Antibody variants against a DUF424 family protein

The chemical problem at this site was a mixed surface. The target, a DUF424 family protein from a Candidatus Woesearchaeota archaeon, offered a helix on which leucine and isoleucine sat among lysine and glutamines, with strands and loops alongside. An antibody Fv had to cover the greasy side chains while leaving the polar ones with partners or water. All structures and changes in binding described here were computed, and none came from experiment.

The target sequence was: MFYYKIHESHAGYLIAACDKSICGKTLKSKGLEFHVNPRFYKDKTASPTQMKKLLQIASSANLIGKDVVQLAVDLGLIDKENVIKIQGIPHAQVVVVQL

The starting heavy and light variable domains were: VH: EVQLQESGPSLVKPSQTLSLTCSVTGDSVDDHPWSWIRKFPGNKLEYMGYIVLEDLSIYHPSLKSRISITRDTSKNQYYLQLNSVTTEDTATYYCARFGLRYWGQGTSVTVSS VL: DIVLTQSPATLSVTPGDSVSLSCRASQSVYSHLHWYQQKSHESPRLLIKYASTLLSGIPSRFSGSGSGTDFTLSINSVETEDFGMYFCQQDYGTPQTFGGGTKLEIK

This is the structural model for those sequences.
């Protein structure tokens, strides 16, 4: 299960999504501190099946979490080289090619 | 192969509700967002909207007050409902998978007294 | 709404001619511009995604170029099967919109 929030702009939809288990946590890596901010990531919940549909409408996505990033990789939305890890947790920001 | 087919009435009276069905084969209606597009006389295309989740659909702002797009996973179908139609809603209606790679054949709808 | 203006409205050519069809957006859509062909009594057929990416199964005589506001669909050596309507479509802004179309017809 994931949290997500849709951010609408002139550029289209930005889908912010995270694994439920890490929402609200601050992740730390050498020289980097990343807050999984609920105001940015948490509005509604989605199953993996629902998230797959959400990611198909995204013009861009900001994803944090092992499971949500893996889902996007499985859909072919992310090249692995665009994934970074923060405290061992995958993070990706993508421009999504809609099919 | 993904195939889509529209069905519904070809004639609807003004002020009534237009209801169309899209039947999908070769794909699951639960796996993608799904769209409705219409083509007016004179070759003008309009993207009417699409359904993403049961509680998340995106509609053209001019239609938002009278359009509904829904799906039925058990029948592998999704639907267009357009309320309070006028003669200006006369068009060919297409269902299409989001991304517009796969389209139905289109169904002609006339709104007339 | 982002308005897409296609020109010319009609283009009359002889098979073998090379042609260019224009689509201009009222504001930048970056590369979020797609091209469709629609022949009589058929549904639209996606030719090109993201300005220049030719879909599998589309003849290589079709190509697309442009970004931002100015886009071109080119057909090198038109064949008889290419006659029909051509539409551009953007999915950068909401609502998604189509151009008014260019009719490619035999001279």
């Amino acid at each position: 299960m994931f949290y997500y929030k849709i951010h609408e702009s002139h550029a289209g939809y930005l889908i912010a999504a995270c694994d439920k288990s890490i929402c609200g946590k601050t992740l730390k890596s050498k020289g980097l501190e990343f807050h999984v901010n609920p105001r940015f990531y948490k509005d509604k919940t989605a199953s993996p099946t629902q998230m797959k549909k959400l990611l198909q409408i995204a013009s861009s996505a900001n994803l944090i979490g092992k499971d949500v990033v893996q889902l996007a990789v499985d859909l072919g939305l992310i090249d692995k080289e665009n994934v970074i890890k923060i405290q061992g947790i995958p993070h990706a920001q993508v421009v999504v090619v809609q099919l | 192969e993904v195939q889509l087919q529209e069905s519904g009435p070809s004639l609807v009276k003004p002020s009534q509700t237009l209801s169309l069905t899209c039947s999908v084969t070769g794909d699951s209606v639960d796996d993608h967002p799904w769209s409705w597009i219409r083509k007016f006389p004179g070759n003008k295309l309009e993207y009417m909207g699409y359904i993403v989740l049961e509680d998340l659909s995106i509609y053209h702002p001019s239609l938002k007050s009278r359009i509904s797009i829904t799906r039925d996973t058990s029948k592998n179908q999704y639907y267009l409902q357009l309320n309070s139609v006028t003669t200006e809603d006369t068009a060919t209606y297409y269902c299409a998978r989001f991304g517009l790679r796969y389209w139905g054949q289109g169904t002609s709808v006339t709104v007339s007294s | 709404d982002i308005v897409l203006t296609q020109s010319p409205a009609t283009l009359s050519v002889t098979p073998g001619d090379s042609v260019s069809l224009s689509c201009r957006a009222s504001q930048s859509v970056y590369s979020h511009l797609h091209w469709y062909q629609q022949k009589s009594h058929e549904s639209p057929r996606l030719l090109i995604k993201y300005a220049s990416t030719l879909l599998s199964g589309i003849p290589s005589r079709f190509s697309g170029s442009g970004s931002g506001t100015d886009f071109t669909l080119s057909i090198n050596s038109v064949e008889t099967e290419d006659f029909g309507m051509y539409f551009c479509q953007q999915d950068y802004g909401t609502p998604q919109t189509f151009g008014g179309g260019t009719k490619l017809e035999i001279k």

Numbering runs sequentially along each chain, without an antibody numbering scheme. Each design was made from the current lead, initially the starting antibody, and compared with it.

1. The replacements heavy Asp31His, heavy Phe98Met and light Lys49Ile greatly reduced predicted binding. Heavy Asp31 in CDR-H1 had formed a backbone hydrogen bond with target Gln56, and heavy Phe98 in CDR-H3 had rested on target Ile57; the light framework lysine had no regular partner. Losing the ring's broad nonpolar face may have mattered, but the variant could not be placed reliably.

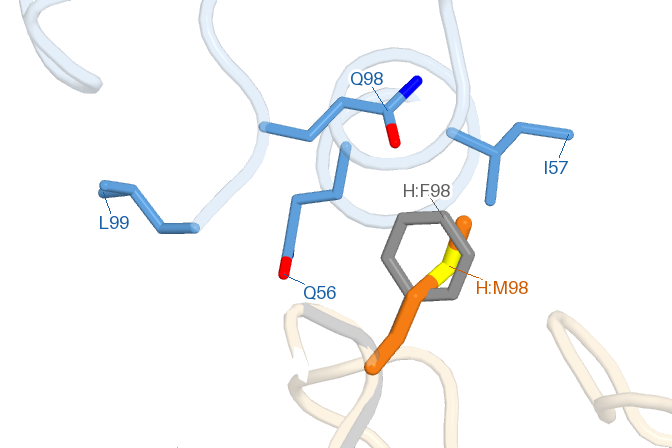
Heavy Phe98Met is overlaid on the earlier pose near target Gln56, Ile57, Gln98 and Leu99, with the old side chain gray, the new one orange and target residues blue. Only one of the repeated predictions is pictured each time, with dashes for its possible hydrogen bonds; a bond that most other predictions lack is treated as absent in the text.

2. With heavy Leu56Phe and light Tyr50Phe, predicted binding improved. In CDR-H2, the leucine had reached only target Ile6, whereas phenylalanine also met Tyr13, Leu54 and Ile57, a hydrophobic patch suited to a ring. Light Phe50 in CDR-L2 kept target Val97 and added Gln98. Either replacement could have supplied the gain, and both entered the current lead.

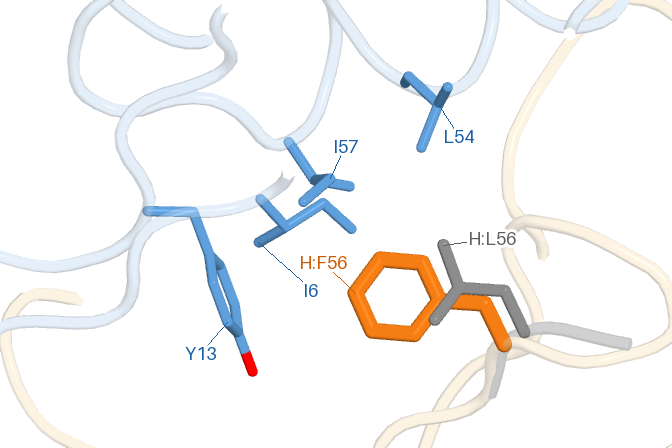
Heavy Leu56Phe is shown with target Ile6, Tyr13, Leu54 and Ile57.

3. Heavy Phe98His and Gly99Tyr, neighbours in CDR-H3, were predicted to be very harmful. The phenylalanine had lain against target Ile57 and Gln98, while the glycine had no lasting contact. No dependable pose emerged. A more polar ring may have suited the isoleucine poorly, or tyrosine may have crowded the loop.

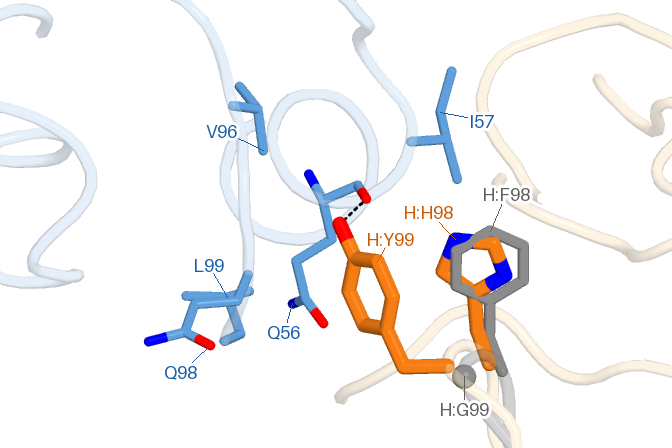
Heavy Phe98His and Gly99Tyr appear with target Gln56, Ile57, Val96, Gln98 and Leu99.

4. Predicted binding fell sharply with heavy Pro33Leu, Tyr50Trp and Phe98Pro. The original residues, one from each heavy loop, had converged on target Ile57, with the proline also against Gln56. The new pose was uncertain. Reshaping so much of the pocket around the isoleucine plausibly spoiled its fit.

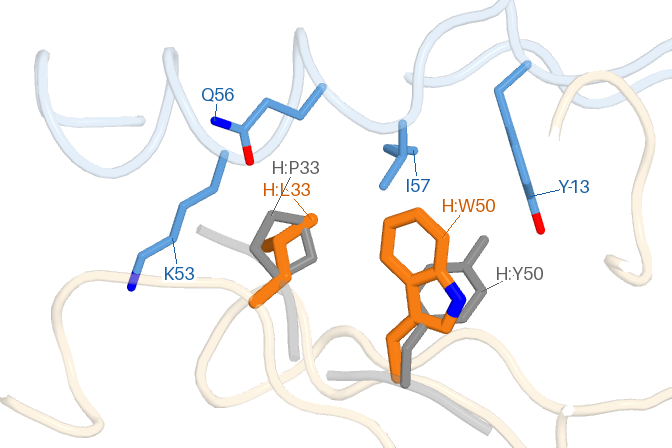
Heavy Pro33Leu and Tyr50Trp are drawn with target Tyr13, Lys53, Gln56 and Ile57.

5. Heavy Asp30Gln with Phe98Tyr was expected to hurt badly. In CDR-H1, neutral glutamine kept the backbone hydrogen bond to target Lys53 and reached Thr49, but gave up the salt bridge. That charge may have been especially useful because heavy framework Arg71, also positive, lay near the lysine. Meanwhile heavy Tyr98 held target Ile57 but lost Gln98, so the cost could have been shared.

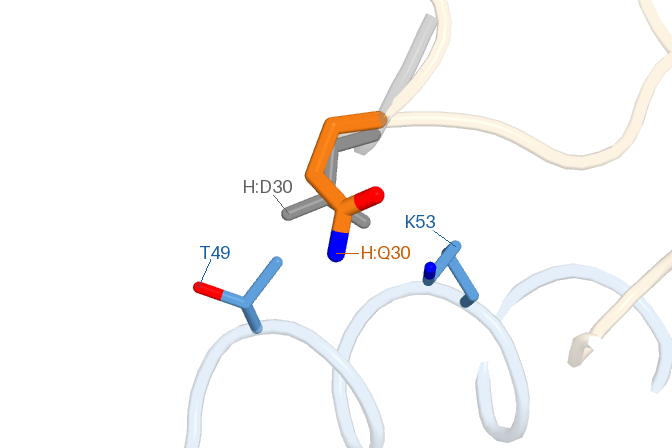
Heavy Asp30Gln is shown beside target Thr49 and Lys53.

6. Heavy Asp55Lys, Ile58Leu and Gly99Val brought a large reduction in predicted binding. In CDR-H2, the aspartate had formed a salt bridge with target Lys44 and the isoleucine had leaned on target Tyr13; the glycine had been unengaged. Setting lysine against lysine was a likely penalty, though without a trustworthy pose this remained an inference.

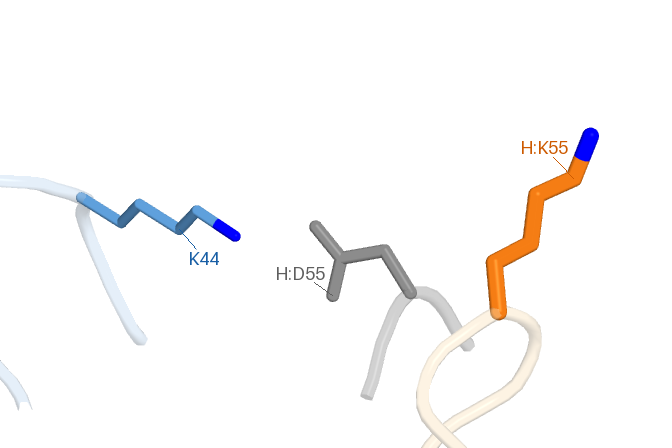
Heavy Asp55Lys is overlaid on the earlier pose beside target Lys44.

7. Light Thr94Gln and Gln96Tyr, both in CDR-L3, were predicted to be helpful. Neither original residue had a steady partner. The longer light Gln94 just reached target Tyr13, and light Tyr96 made no consistent contact, so the contacts explained little of the gain. Both replacements joined the current lead.

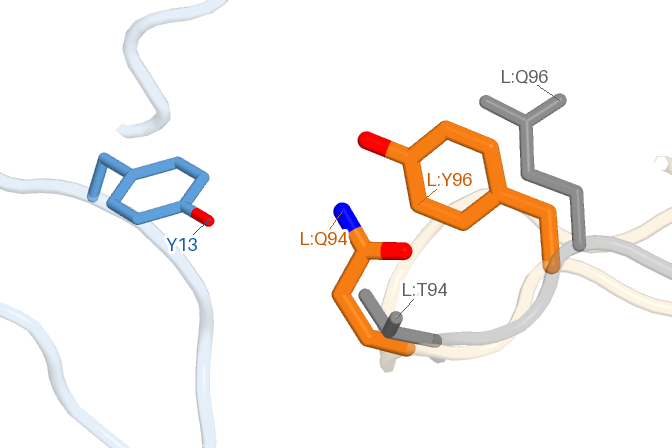
Light Thr94Gln and Gln96Tyr appear with target Tyr13.

8. The combination of heavy Pro33Phe, heavy Phe56Leu and light Phe50Tyr was expected to hurt severely, and it yielded no reliable pose. The latter two restored starting residues, removing rings that had covered the patch around target Ile6 and brushed target Val97. Since the starting antibody had accommodated both, suspicion fell on the bulky ring replacing heavy Pro33 against target Gln56 and Ile57.

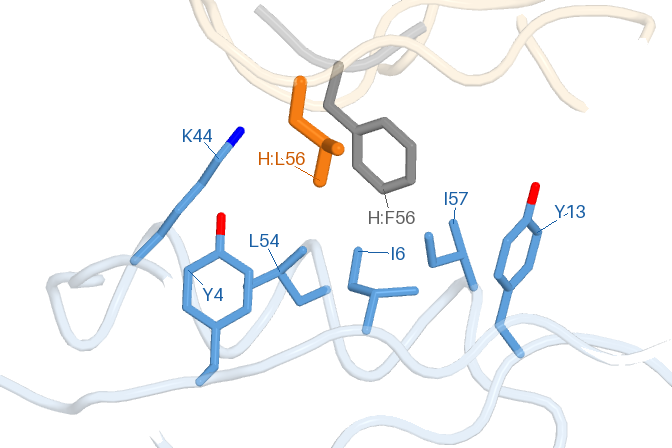
Heavy Phe56Leu is drawn with target Tyr4, Ile6, Tyr13, Lys44, Leu54 and Ile57.

9. Light Tyr92Phe and Gly93Asn left predicted binding essentially unchanged. In CDR-L3, phenylalanine sat on target Ala11 as tyrosine had, suggesting that the hydroxyl was dispensable. Asparagine grazed target His10 and Ala11, where glycine had grazed only His10. The current lead stayed as it was.

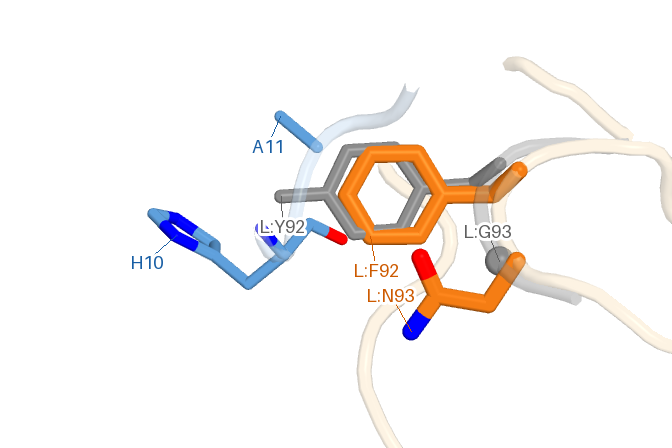
Light Tyr92Phe and Gly93Asn are shown with target His10 and Ala11.

10. Heavy Tyr50Arg and Phe56Met were predicted to be strongly harmful. Both CDR-H2 rings had contacted target Ile57, and heavy Phe56 had also covered target Ile6, Tyr13 and Leu54. The variant had no convincing placement. Methionine preserved the greasy character, so burying arginine's charge beside the isoleucine seemed the likelier difficulty.

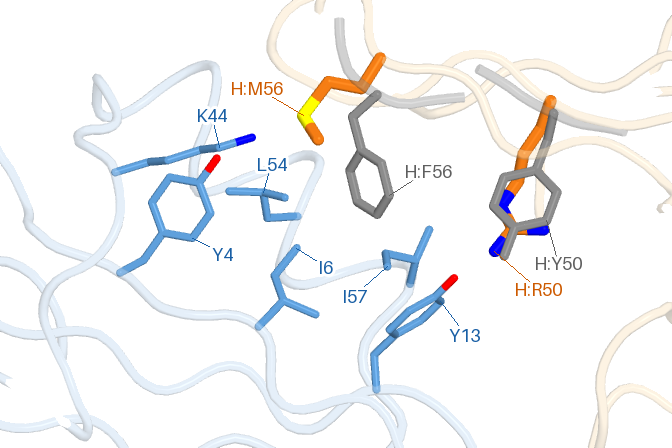
Heavy Phe56Met and Tyr50Arg are overlaid on the earlier pose near target Tyr4, Ile6, Tyr13, Lys44, Leu54 and Ile57.

11. Heavy Tyr50Thr, heavy Phe98Tyr and light Lys49Thr reduced predicted binding. The short heavy Thr50 no longer reached target Ile57, although heavy Tyr98 still did, and light position 49 remained out of contact. Heavy Asp31 and His32 also lost their hydrogen bonds to target Gln56, suggesting that a changed pocket had shifted the helix against CDR-H1.

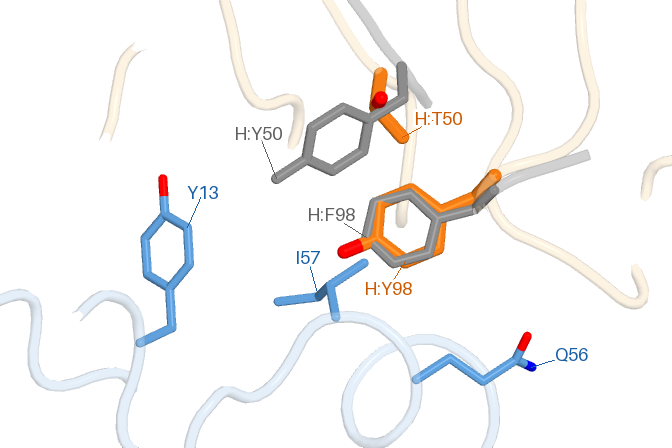
Heavy Phe98Tyr and Tyr50Thr appear with target Tyr13, Gln56 and Ile57.

12. For heavy Tyr50Lys, light Phe50Trp and light Gly93Leu, predicted binding was much reduced. Lysine still lay against target Ile57, but brought a charge to nonpolar surroundings. Tryptophan lost the faint contact with target Val97, and leucine traded a graze of target His10 for contact with Ala11. Target Gln56 lost its hydrogen bonds to heavy Asp31 and His32 and its contact with heavy Pro33, so touching the isoleucine was apparently not enough.

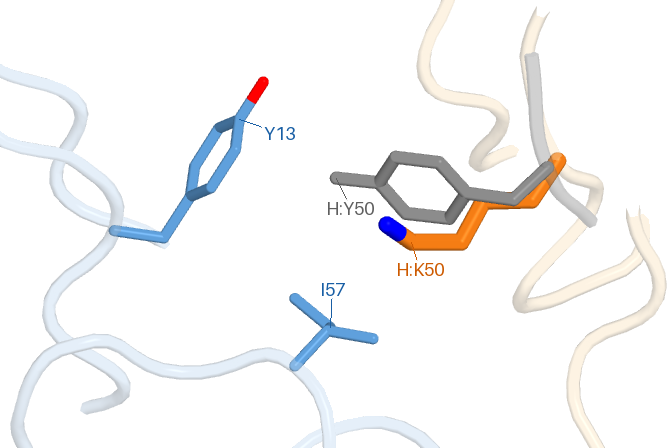
Heavy Tyr50Lys is shown with target Tyr13 and Ile57.

13. Heavy Pro33Tyr and Phe98Ile were expected to hurt greatly. Both original residues had enclosed target Ile57, the proline also meeting Gln56. No pose could be assigned with confidence. Enlarging one wall of the pocket and shrinking another probably failed to preserve its shape, however hydrophobic it remained.

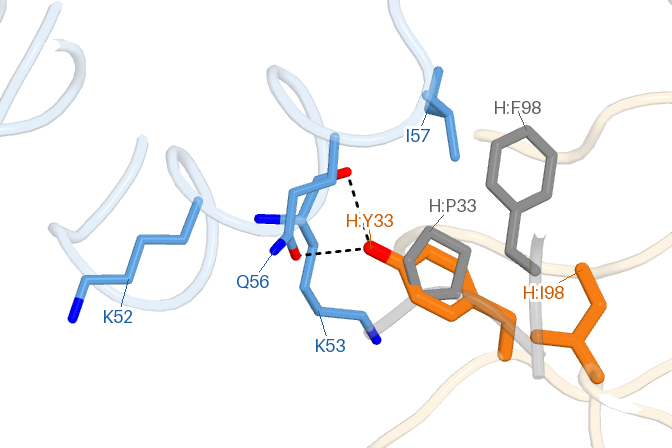
Heavy Pro33Tyr and Phe98Ile are drawn with target Lys52, Lys53, Gln56 and Ile57.

14. Predicted binding was reduced by heavy Ile58Ser, light Ser31Thr and light Lys49Met. Serine only skimmed target Tyr13, which isoleucine had pressed against. Light Thr31 in CDR-L1 gained target Leu99, light Gln94 gained a hydrogen bond to target Tyr13, and light position 49 still had no partner. The lost nonpolar cover may have outweighed these additions.

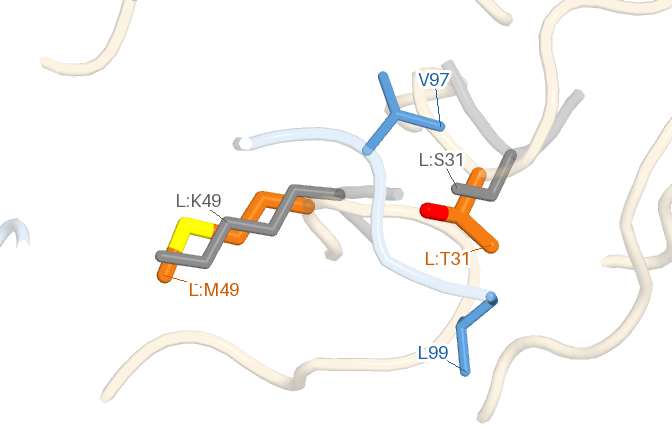
Light Ser31Thr and Lys49Met appear with target Val97 and Leu99.

15. Heavy Leu53Tyr with light Phe50Met was predicted to be very harmful. The CDR-H2 leucine had nestled among target Gln50, Lys53 and Leu54, whereas the light phenylalanine had only brushed target Val97. A long, rigid ring may have fitted poorly against the helix, though the pose was too uncertain to tell.

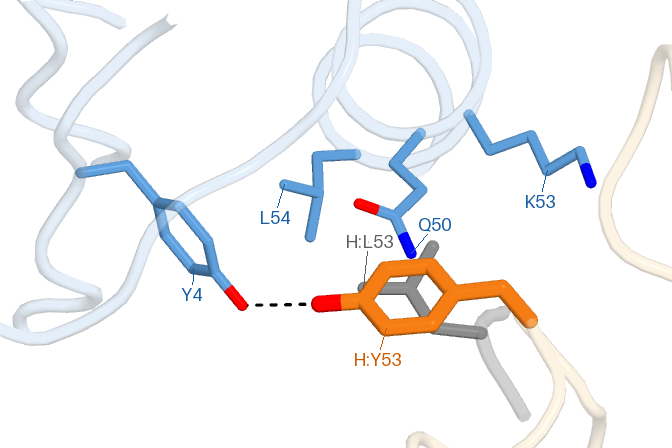
Heavy Leu53Tyr is shown with target Tyr4, Gln50, Lys53 and Leu54.

16. Heavy Tyr50Phe and Leu53Pro also cut predicted binding sharply, leaving no credible pose. The first replacement merely removed a hydroxyl from the ring on target Ile57. The second removed leucine's reach toward target Gln50, Lys53 and Leu54 and constrained the backbone, making it the more plausible cause, although neither was tested alone.

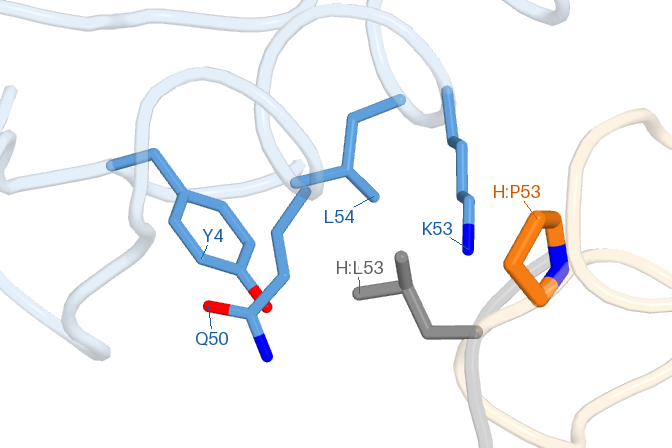
Heavy Leu53Pro is drawn with target Tyr4, Gln50, Lys53 and Leu54.

17. Heavy Phe56Leu, heavy Gly99Asn and light Tyr92Leu improved predicted binding. Heavy Leu56 only skimmed target Ile6 and Leu54, giving up the ring's broad coverage, and heavy Ile58 lost target Tyr13. However, heavy Asn99 now brushed target Leu99, and light Leu92 met target Gly12 as well as Ala11. Light Tyr30, His32 and Gln94 settled against target Ala11, Ser59 and Tyr13, respectively. Closer seating of the light chain may have outweighed the losses, and all three replacements were kept.

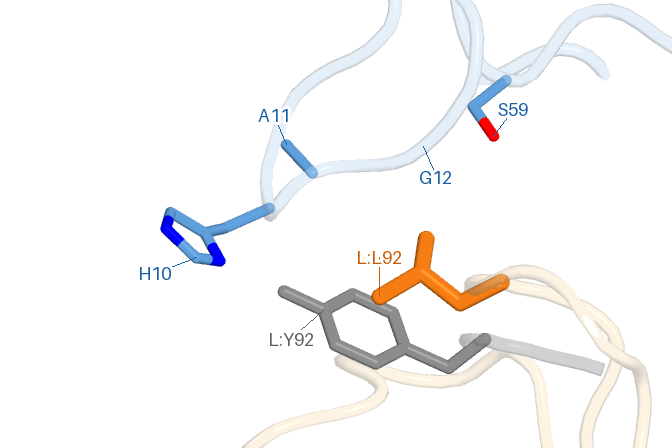
Light Tyr92Leu is shown with target His10, Ala11, Gly12 and Ser59.

Design 17 was the best overall, with a confidently modelled interface and predicted binding much improved over the start. It carried heavy Gly99Asn and light Tyr50Phe, Tyr92Leu, Thr94Gln and Gln96Tyr, while heavy position 56 had returned to leucine.

Its sequences were: VH: EVQLQESGPSLVKPSQTLSLTCSVTGDSVDDHPWSWIRKFPGNKLEYMGYIVLEDLSIYHPSLKSRISITRDTSKNQYYLQLNSVTTEDTATYYCARFNLRYWGQGTSVTVSS VL: DIVLTQSPATLSVTPGDSVSLSCRASQSVYSHLHWYQQKSHESPRLLIKFASTLLSGIPSRFSGSGSGTDFTLSINSVETEDFGMYFCQQDLGQPYTFGGGTKLEIK

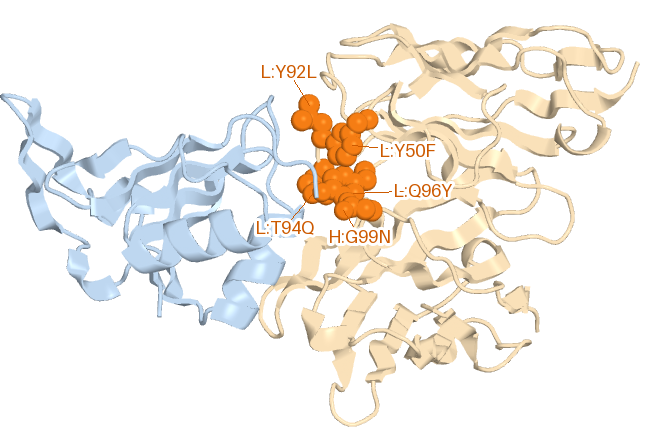
The final complex is shown with the target pale blue, the binder pale orange and side chains differing from the start as orange spheres.

What the predictions favored was a preserved heavy-chain grip on the target helix. Compact heavy Pro33, aromatic Tyr50 and Phe98, and aliphatic Val52 enclosed target Ile57, while heavy Leu53 fitted beside target Leu54. At the polar rim, acidic heavy Asp30 paired with target Lys53, and heavy Asp31 and His32 hydrogen-bonded to target Gln56. Heavy position 56 accepted either leucine or phenylalanine.

The light chain offered more freedom. The favored combination put leucine at light 92 against target Ala11 and Gly12, glutamine at light 94 against target Tyr13, and phenylalanine at light 50 against target Gln98. Because replacements always came in groups, their individual shares remained inferred. The predictions argued against added bulk at heavy 33, positive charge at heavy 50, replacing heavy Leu53 or Phe98, and removing the acids that faced the target's lysines.